The binder covers a mostly helical patch of bacterial 50S ribosomal protein L17, where arginines and a glutamate lie among leucines, a phenylalanine and a proline. Every structure and binding effect described here is a model's prediction, and none is an experimental finding.

Target sequence: MRHRKKRHLRGGRDRRRHELRALVTALVLYEKIETTAARARLARAKAERLITRAKKLDLAARRAILRDLPRQATRKIFEVLAPRYQTRPGGYVRIAHAGHFKDGTKKVLLELIQ

Starting nanobody sequence: QVQLQESGGGLVQAGGSLRLSCTASGRTFNKYVMGWFRQAPGKEREFVATVLPVFGTTDYADSVKGRFTISRDNAKNTVYLQMNSLKPEDTAVYYCAAVLVYKANPRYNFDYWGQGTQVTVSS

Structure prediction before any mutation:
Amino acid sequence: MRHRKKRHLRGGRDRRRHELRALVTALVLYEKIETTAARARLARAKAERLITRAKKLDLAARRAILRDLPRQATRKIFEVLAPRYQTRPGGYVRIAHAGHFKDGTKKVLLELIQ
Amino acid sequence: QVQLQESGGGLVQAGGSLRLSCTASGRTFNKYVMGWFRQAPGKEREFVATVLPVFGTTDYADSVKGRFTISRDNAKNTVYLQMNSLKPEDTAVYYCAAVLVYKANPRYNFDYWGQGTQVTVSS
């Protein structure tokens, strides 16, 4: 049935969205995490968009970011990160080479700038 | 850029309660950390409580935790201090304060201050 084919195809996008949400959440809460280069680029792009949006400090931004992130991470974005970066035009996240994971995959450090 | 006016001070017996209000005029109340400070005669002004915008996270001096509650109503541009279980040691002039959230060091770097309201707690 067409409905089942749609769900099968959407399942992959929903899983990837969940994984990206978890990675951005960890970056916000811990500010320094290790991941693969591909995941780091996606998480940086998302985190920077969310932080820039939060710098408006309004209810519309709060609602929008709560759709993407859990409450604890969203609160930190508004109460810690948005104030920290108010005068910075962008570039809140950096990526650096960090060797390899045990399976040989390239490891990068994903980090909020202080 | 914001003007602050406190109200609700007065004389109250020990163990009693009092609610202070502070109305802010000006734009962008939602961008301010709001706070309460107090100063007793012959003492330095001391931190009492703060409340952040957007998520409303609060902080309190240890001497008032569990007895005082700070809150804000963004629709009315007003911050409140509910003071319960009052002690003679709480006697002071209470000041409302505000600072832009990105400039906040809430314990000692507030930019805007009200004129103060007297609270006197009798034995």

Numbering is sequential along each chain, with no antibody scheme applied. At the start, the binder's CDR2 lies against target R62, F78, E79 and their neighbours, its CDR1 meets target L57, and its CDR3 reaches target P83 and Q86. Swaps always name binder residues, and each candidate is built on and compared with the current lead, initially the starting design.

The first candidate is F55M. The phenylalanine in CDR2 rests against target R62, L66, R71, T74, R75, F78 and E79. The swap is predicted to diminish binding sharply, and the model finds no reliable placement for the binder. In this background, a flexible thioether apparently cannot replace the broad ring.

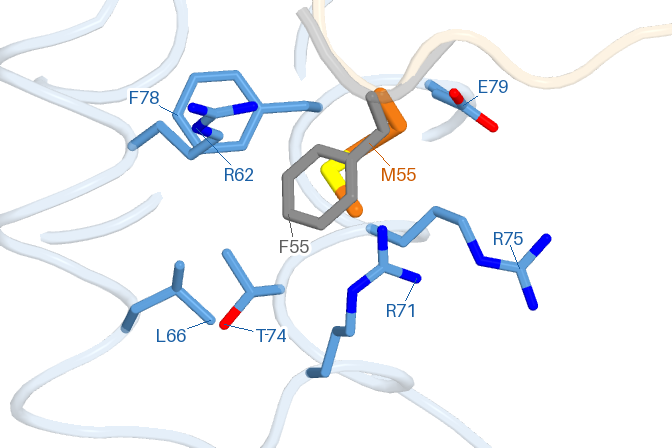
F55M is overlaid on the earlier pose near target R62, R75 and F78, with the old side chain gray, the new one orange and target residues blue. The close-ups each come from a single predicted structure, whose polar contacts are dashed; the text counts only contacts that most of the models share.

F55E+Y102R changes the same ring along with the CDR3 tyrosine that contacts target P83 and Q86. Predicted affinity is much lower, and the pose is uncertain. Glutamate might seem a match for the target's arginines, but it would also sit near target F78 and E79. Burying that charge may be costly, though Y102R could be responsible too.

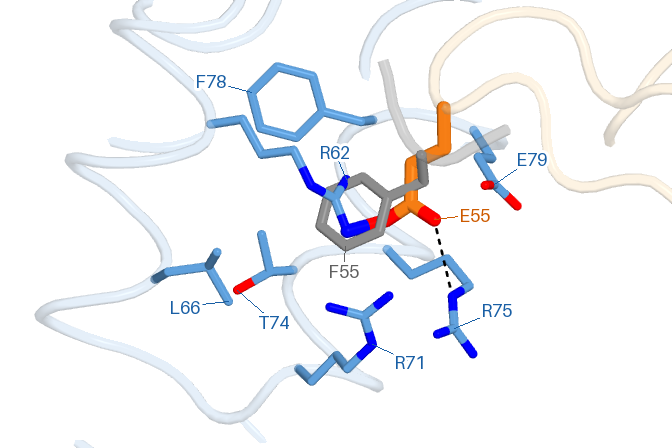
F55E is shown with target R62, R71, R75, F78 and E79.

L52R+F55M pairs the methionine with a swap of the CDR2 leucine that leans on target E79. This candidate is far superior by the score and becomes the current lead. Binder R52 forms a salt bridge with target E79 and a hydrogen bond to its backbone, while binder M55 lies against target R62, R71, T74, R75 and F78. Binder T57 gains a hydrogen bond to target R75 and loses its backbone bond to E79. Since F55M alone fares badly, L52R makes the difference, probably by giving the target's acid a complementary partner.

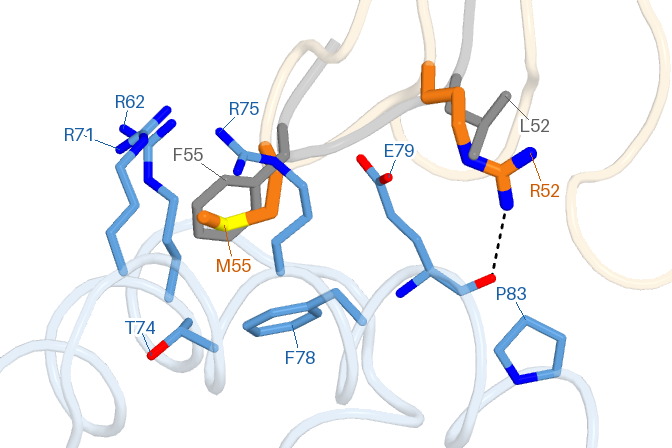
L52R+F55M is shown with target R62, R75, F78 and E79.

P53V replaces a CDR2 proline that only grazes target E79. By the model, the result is much less likely to bind, and it has no dependable pose. So faint a contact does not explain the drop, which may come from a change in loop shape.

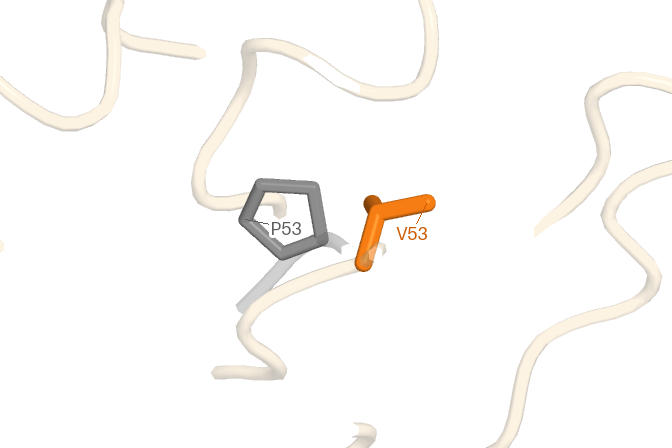
P53V is shown, with no target residue near enough to draw.

In V101R, the old CDR3 valine is in marginal contact with target L57 and P83. Predicted affinity falls steeply, and the binder cannot be placed with confidence. A long cation is plausibly a poor fit beside these nonpolar residues, especially with target K55 and K56 nearby.

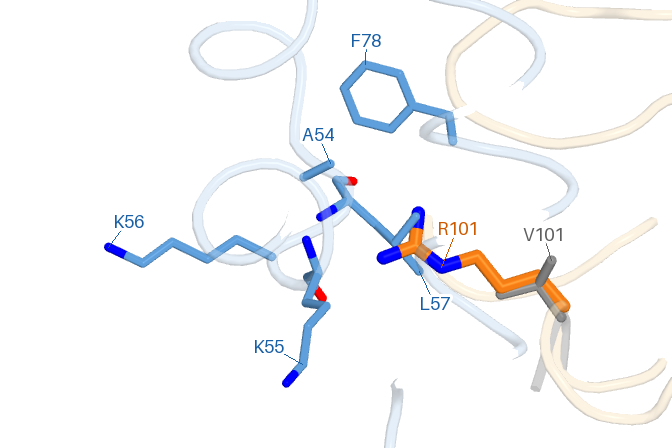
V101R is overlaid on the earlier pose near target K55, K56, L57 and F78.

M55F+Y102F swaps the methionine lying among target R62, R71, T74, R75 and F78, and removes the hydroxyl from the tyrosine touching target L57, P83 and Q86. It is far inferior by the score. Binder F55 reaches the same residues as the methionine, but F102 no longer meets target L57, and binder R52 loses its salt bridge. The rigid ring may sit less well alongside R52, although the two swaps cannot be separated.

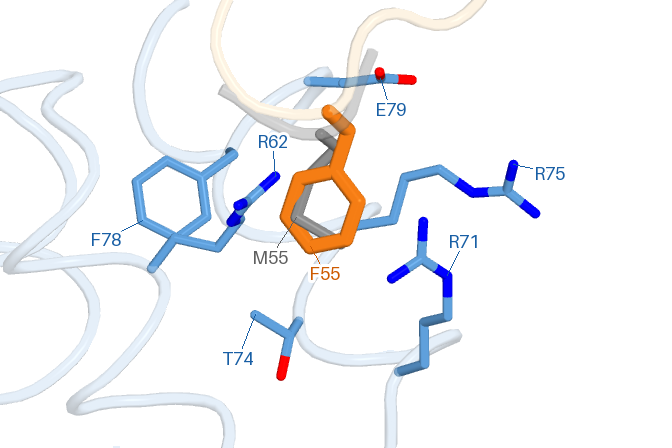
M55F is shown with target R62, R71, R75, F78 and E79.

T57H+Y102G alters the binder threonine that hydrogen-bonds to target R75 and E79, plus the tyrosine over target L57, P83 and Q86. The pair is predicted to diminish binding greatly, leaving no trustworthy pose. Histidine may be too large to reproduce the threonine's bonds, and glycine offers no side chain to cover the target.

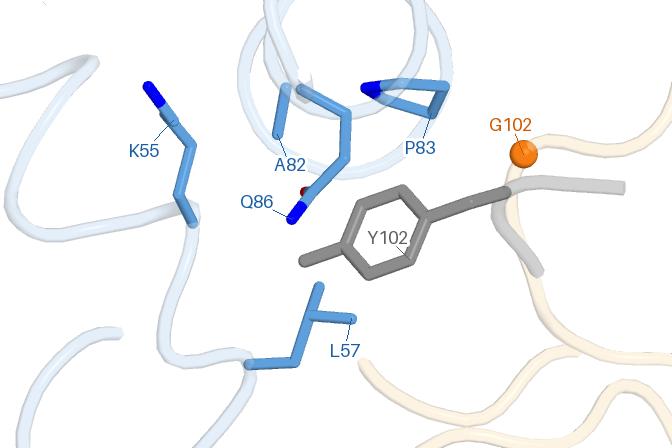
Y102G is overlaid on the earlier pose near target L57, P83 and Q86.

K31V+M55N changes a CDR1 lysine that brushes target K56 and L57, and the methionine beside target F78 and the arginines. The model rates it much less likely to bind and settles on no clear arrangement. Short, polar asparagine probably fills the methionine's space poorly, while the share due to K31V is unknown.

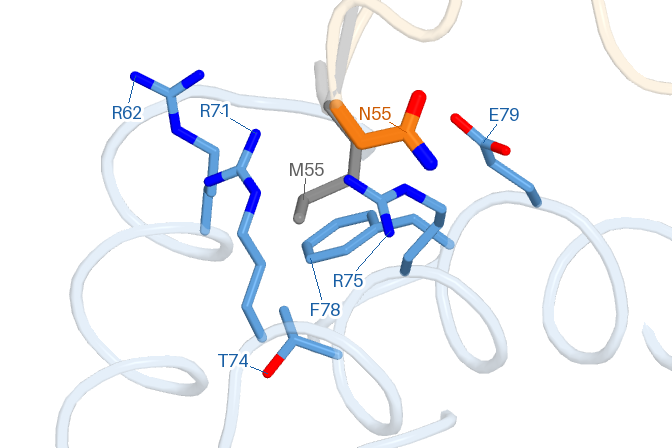
M55N is overlaid on the earlier pose near target R62, R75 and F78.

G56V+T57K takes a binder glycine that just reaches target E79 and the threonine bonded to target R75 and E79. Predicted affinity is far lower, with the placement unresolved. Valine could strain a turn that relies on glycine's flexibility, and lysine would bring positive charge close to target R75.

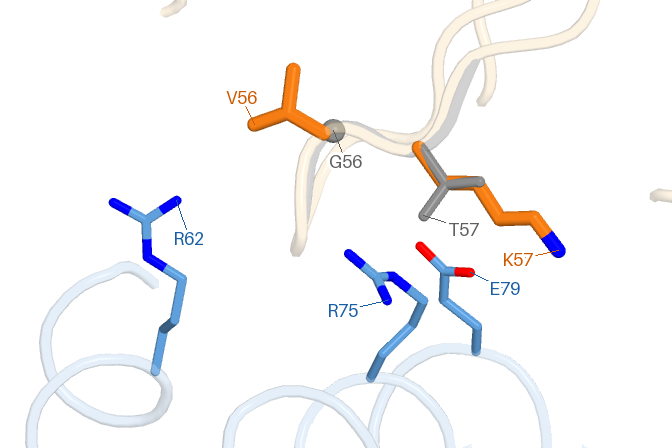
G56V+T57K is overlaid on the earlier pose near target R62, R75 and E79.

M55F+L100Y again replaces the methionine next to target F78, now with a CDR3 leucine that has no stable target contact. By the score, it is greatly inferior. The ring adds a contact with target L66, binder Y100 finds no lasting partner, and the salt bridge from binder R52 to target E79 disappears. Both candidates that restore F55 lose this bridge, hinting that methionine is the better companion for R52, though each carries a second swap.

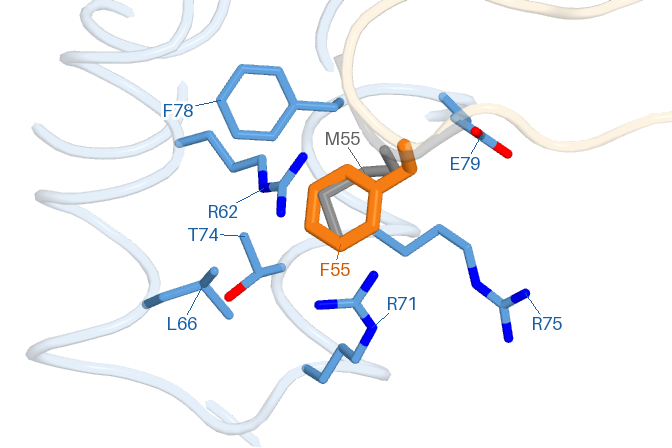
M55F is shown with target R62, L66, R75, F78 and E79.

R52S+Y102P swaps the arginine paired with target E79 and the tyrosine against target L57, P83 and Q86. A large drop in binding is predicted, and no convincing pose emerges. Serine lacks arginine's reach and charge, and proline may distort CDR3, so either could account for it.

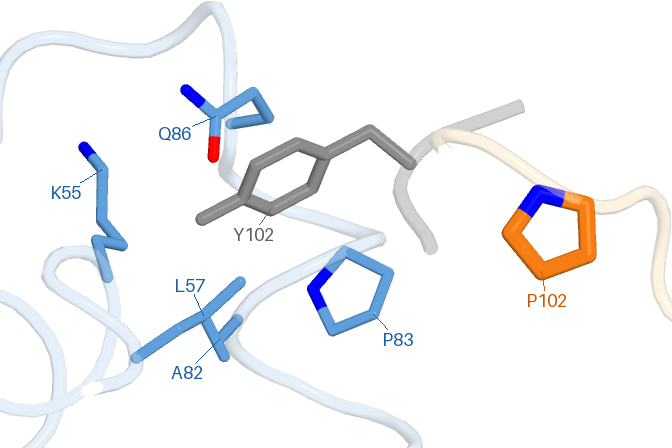
Y102P is overlaid on the earlier pose near target L57, P83 and Q86.

R52N+M55Q changes both the partner of target E79 and the methionine beside target F78. This candidate is far less likely to bind, by the model, which cannot orient it reliably. Glutamine is about as long as methionine but more polar, and asparagine is short and neutral, so the pair probably gives up both nonpolar contact and charge attraction.

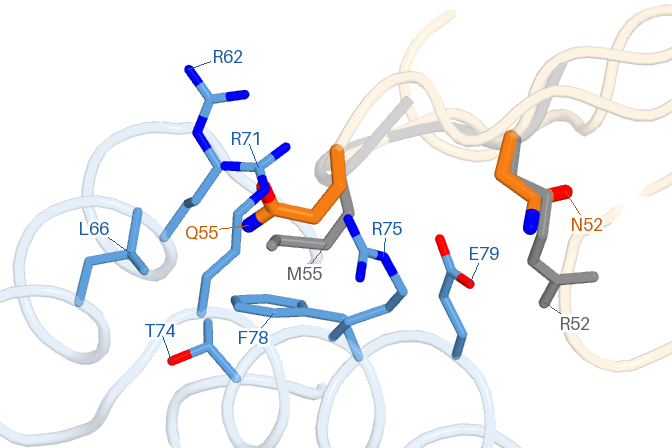
R52N+M55Q is overlaid on the earlier pose near target R62, R75, F78 and E79.

P53I+Y102T replaces the proline at the fringe of target E79 and the tyrosine on target L57, P83 and Q86. Predicted affinity is essentially unchanged, and the current lead stays. Binder I53 makes no steady contact, T102 keeps target P83 and Q86, V101 settles against target P83, and binder N74 meets target L59. Meanwhile, binder R52 loses its salt bridge and its bond to the target backbone, and framework R72 approaches the like-charged target R62. The gains and losses may cancel.

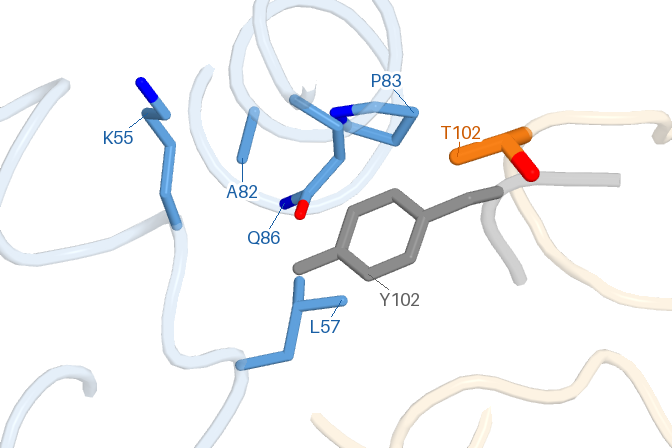
Y102T is shown with target L57, P83 and Q86.

N30S+Y102H shortens the CDR1 asparagine that hydrogen-bonds to the backbone of target L57, and again swaps the tyrosine at target L57, P83 and Q86. It is inferior by the score. Binder S30 only skims target L57, and H102 retains just P83 and Q86. The looser hold on that leucine is a possible cause.

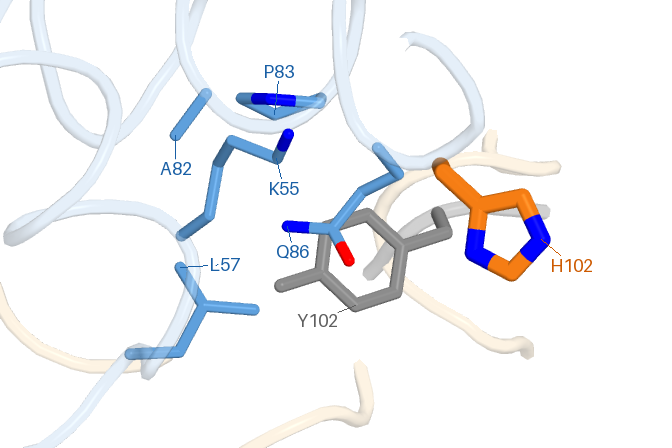
Y102H is shown with target L57, P83 and Q86.

In R52K+M55D, the old residues are the arginine bridging to target E79 and the methionine among target F78 and the arginines. The swaps are predicted to diminish binding severely, and the pose is undetermined. Lysine keeps the charge, so suspicion falls on aspartate in a partly nonpolar site, but lysine may also miss arginine's hydrogen bonding.

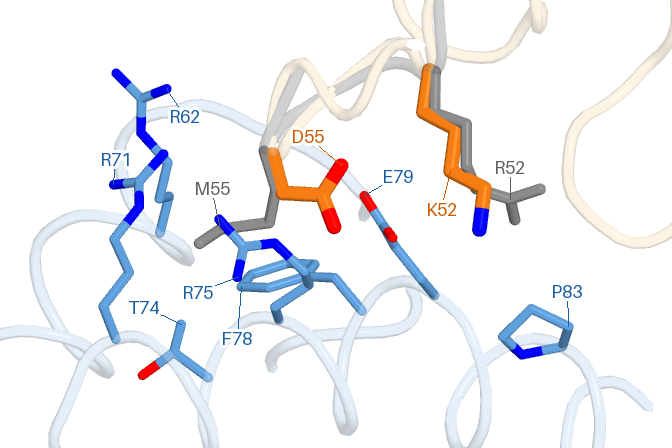
R52K+M55D is overlaid on the earlier pose near target R62, R75, F78 and E79.

N30D+V54I changes the asparagine bonded to target L57 and a CDR2 valine that nestles against target L57, R62 and F78, with a backbone hydrogen bond to R62. Predicted affinity is lower. Binder I54 keeps those contacts and adds target D58, binder K31 picks up a bond to the L57 backbone, and binder T57 rests on target R75. Binder D30, however, loses steady contact, perhaps because aspartate cannot donate the hydrogen bond and is repelled by target D58. The isoleucine's own effect remains unknown.

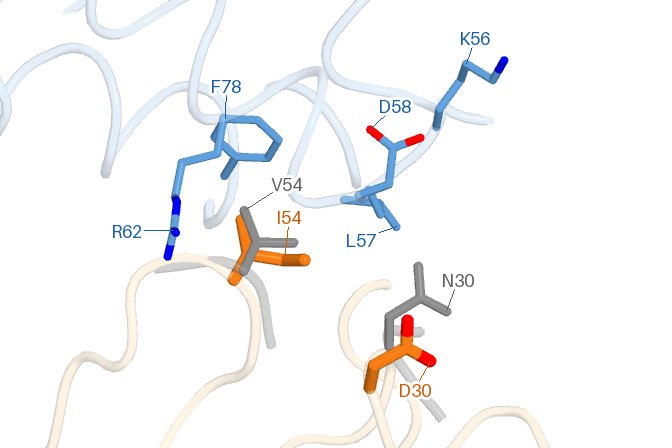
N30D+V54I is shown with target L57, D58, R62 and F78.

P53L is another swap of the proline that grazes target E79. It is predicted to boost binding and becomes the current lead. Binder L53 has no steady target contact. As with P53I+Y102T, binder N74 meets target L59, binder R72 nears target R62, and R52 loses its salt bridge and its bond to the target backbone. These contacts do not explain the gain. Leucine, which lacks the beta branch of valine and isoleucine, may allow a more favourable loop shape.

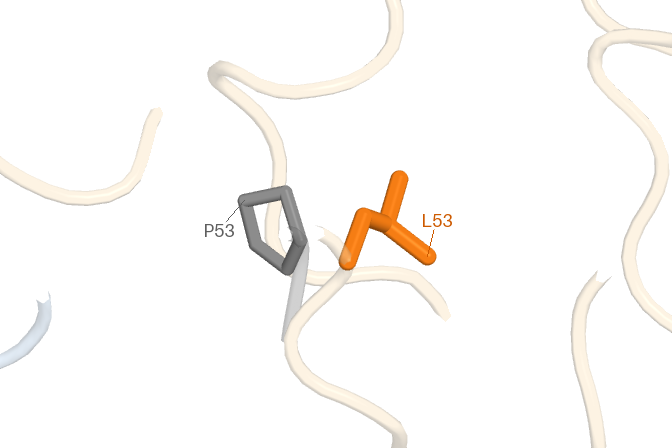
P53L is shown, with no target residue within drawing range.

N30L+Y102M replaces an asparagine that now only brushes target L57, D58 and L59, and the tyrosine now touching target P83 and Q86. By the model, this candidate is more likely to bind, and it takes over as the current lead. Binder L30 rests against target D58 and L59, M102 keeps Q86, and V101 sits against P83, while binder N74 leaves L59. Trading an unbonded amide for nonpolar contact is a plausible benefit, but neither swap is tested alone.

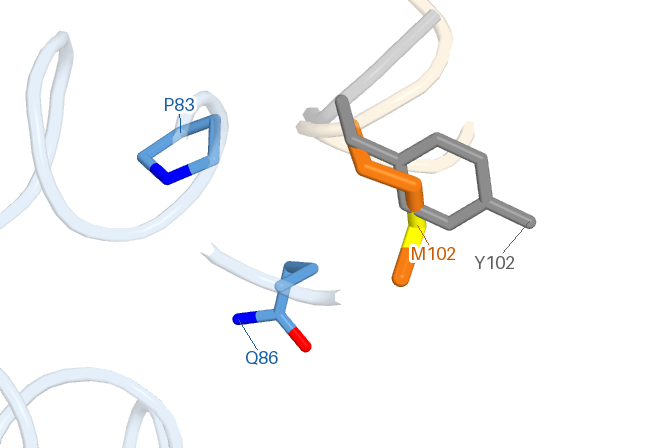
Y102M is shown with target P83 and Q86.

The best design overall is therefore N30L+L52R+P53L+F55M+Y102M, with a confidently modelled interface and far higher predicted affinity than the start.

Final sequence: QVQLQESGGGLVQAGGSLRLSCTASGRTFLKYVMGWFRQAPGKEREFVATVRLVMGTTDYADSVKGRFTISRDNAKNTVYLQMNSLKPEDTAVYYCAAVLVMKANPRYNFDYWGQGTQVTVSS

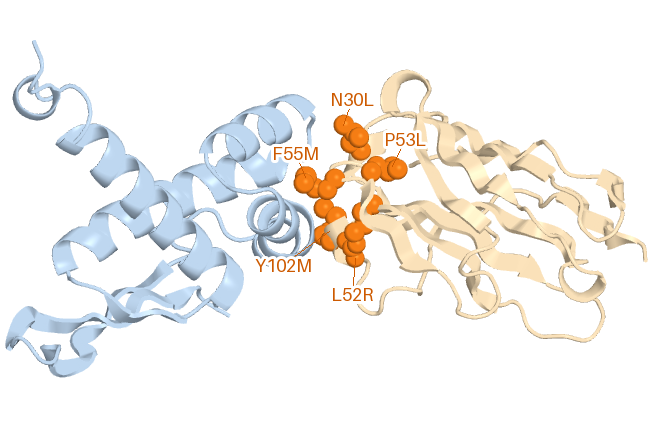
The whole final complex is shown, with the target pale blue, the binder pale orange and side chains that differ from the start as orange spheres.

On this target, the predictions favor an interface carried by CDR2. Binder 54 keeps a small hydrophobic side chain against target L57, R62 and F78. Binder 55 suits a sizeable nonpolar residue beside F78 and the arginines, with methionine succeeding when paired with R52. Arginine is the favoured residue at binder 52, next to target E79, although the final design does without their salt bridge. Threonine at binder 57 hydrogen-bonds to target R75 and E79, and leucine at binder 53 seems to help indirectly.

At the edges, the predictions favor nonpolar side chains: binder L30 by target D58 and L59, V101 by target L57 and P83, and M102 by target Q86, where a ring is not required. Avoid valine at binder 53 and arginine at 101, each predicted to diminish binding sharply on its own. With less certainty, because they appear only in paired swaps, avoid acids and amides at binder 55, short polar residues at 30 and 52, and added bulk at 56 and 57. Although the patch is rich in arginine, no candidate that adds an acid is predicted to boost binding.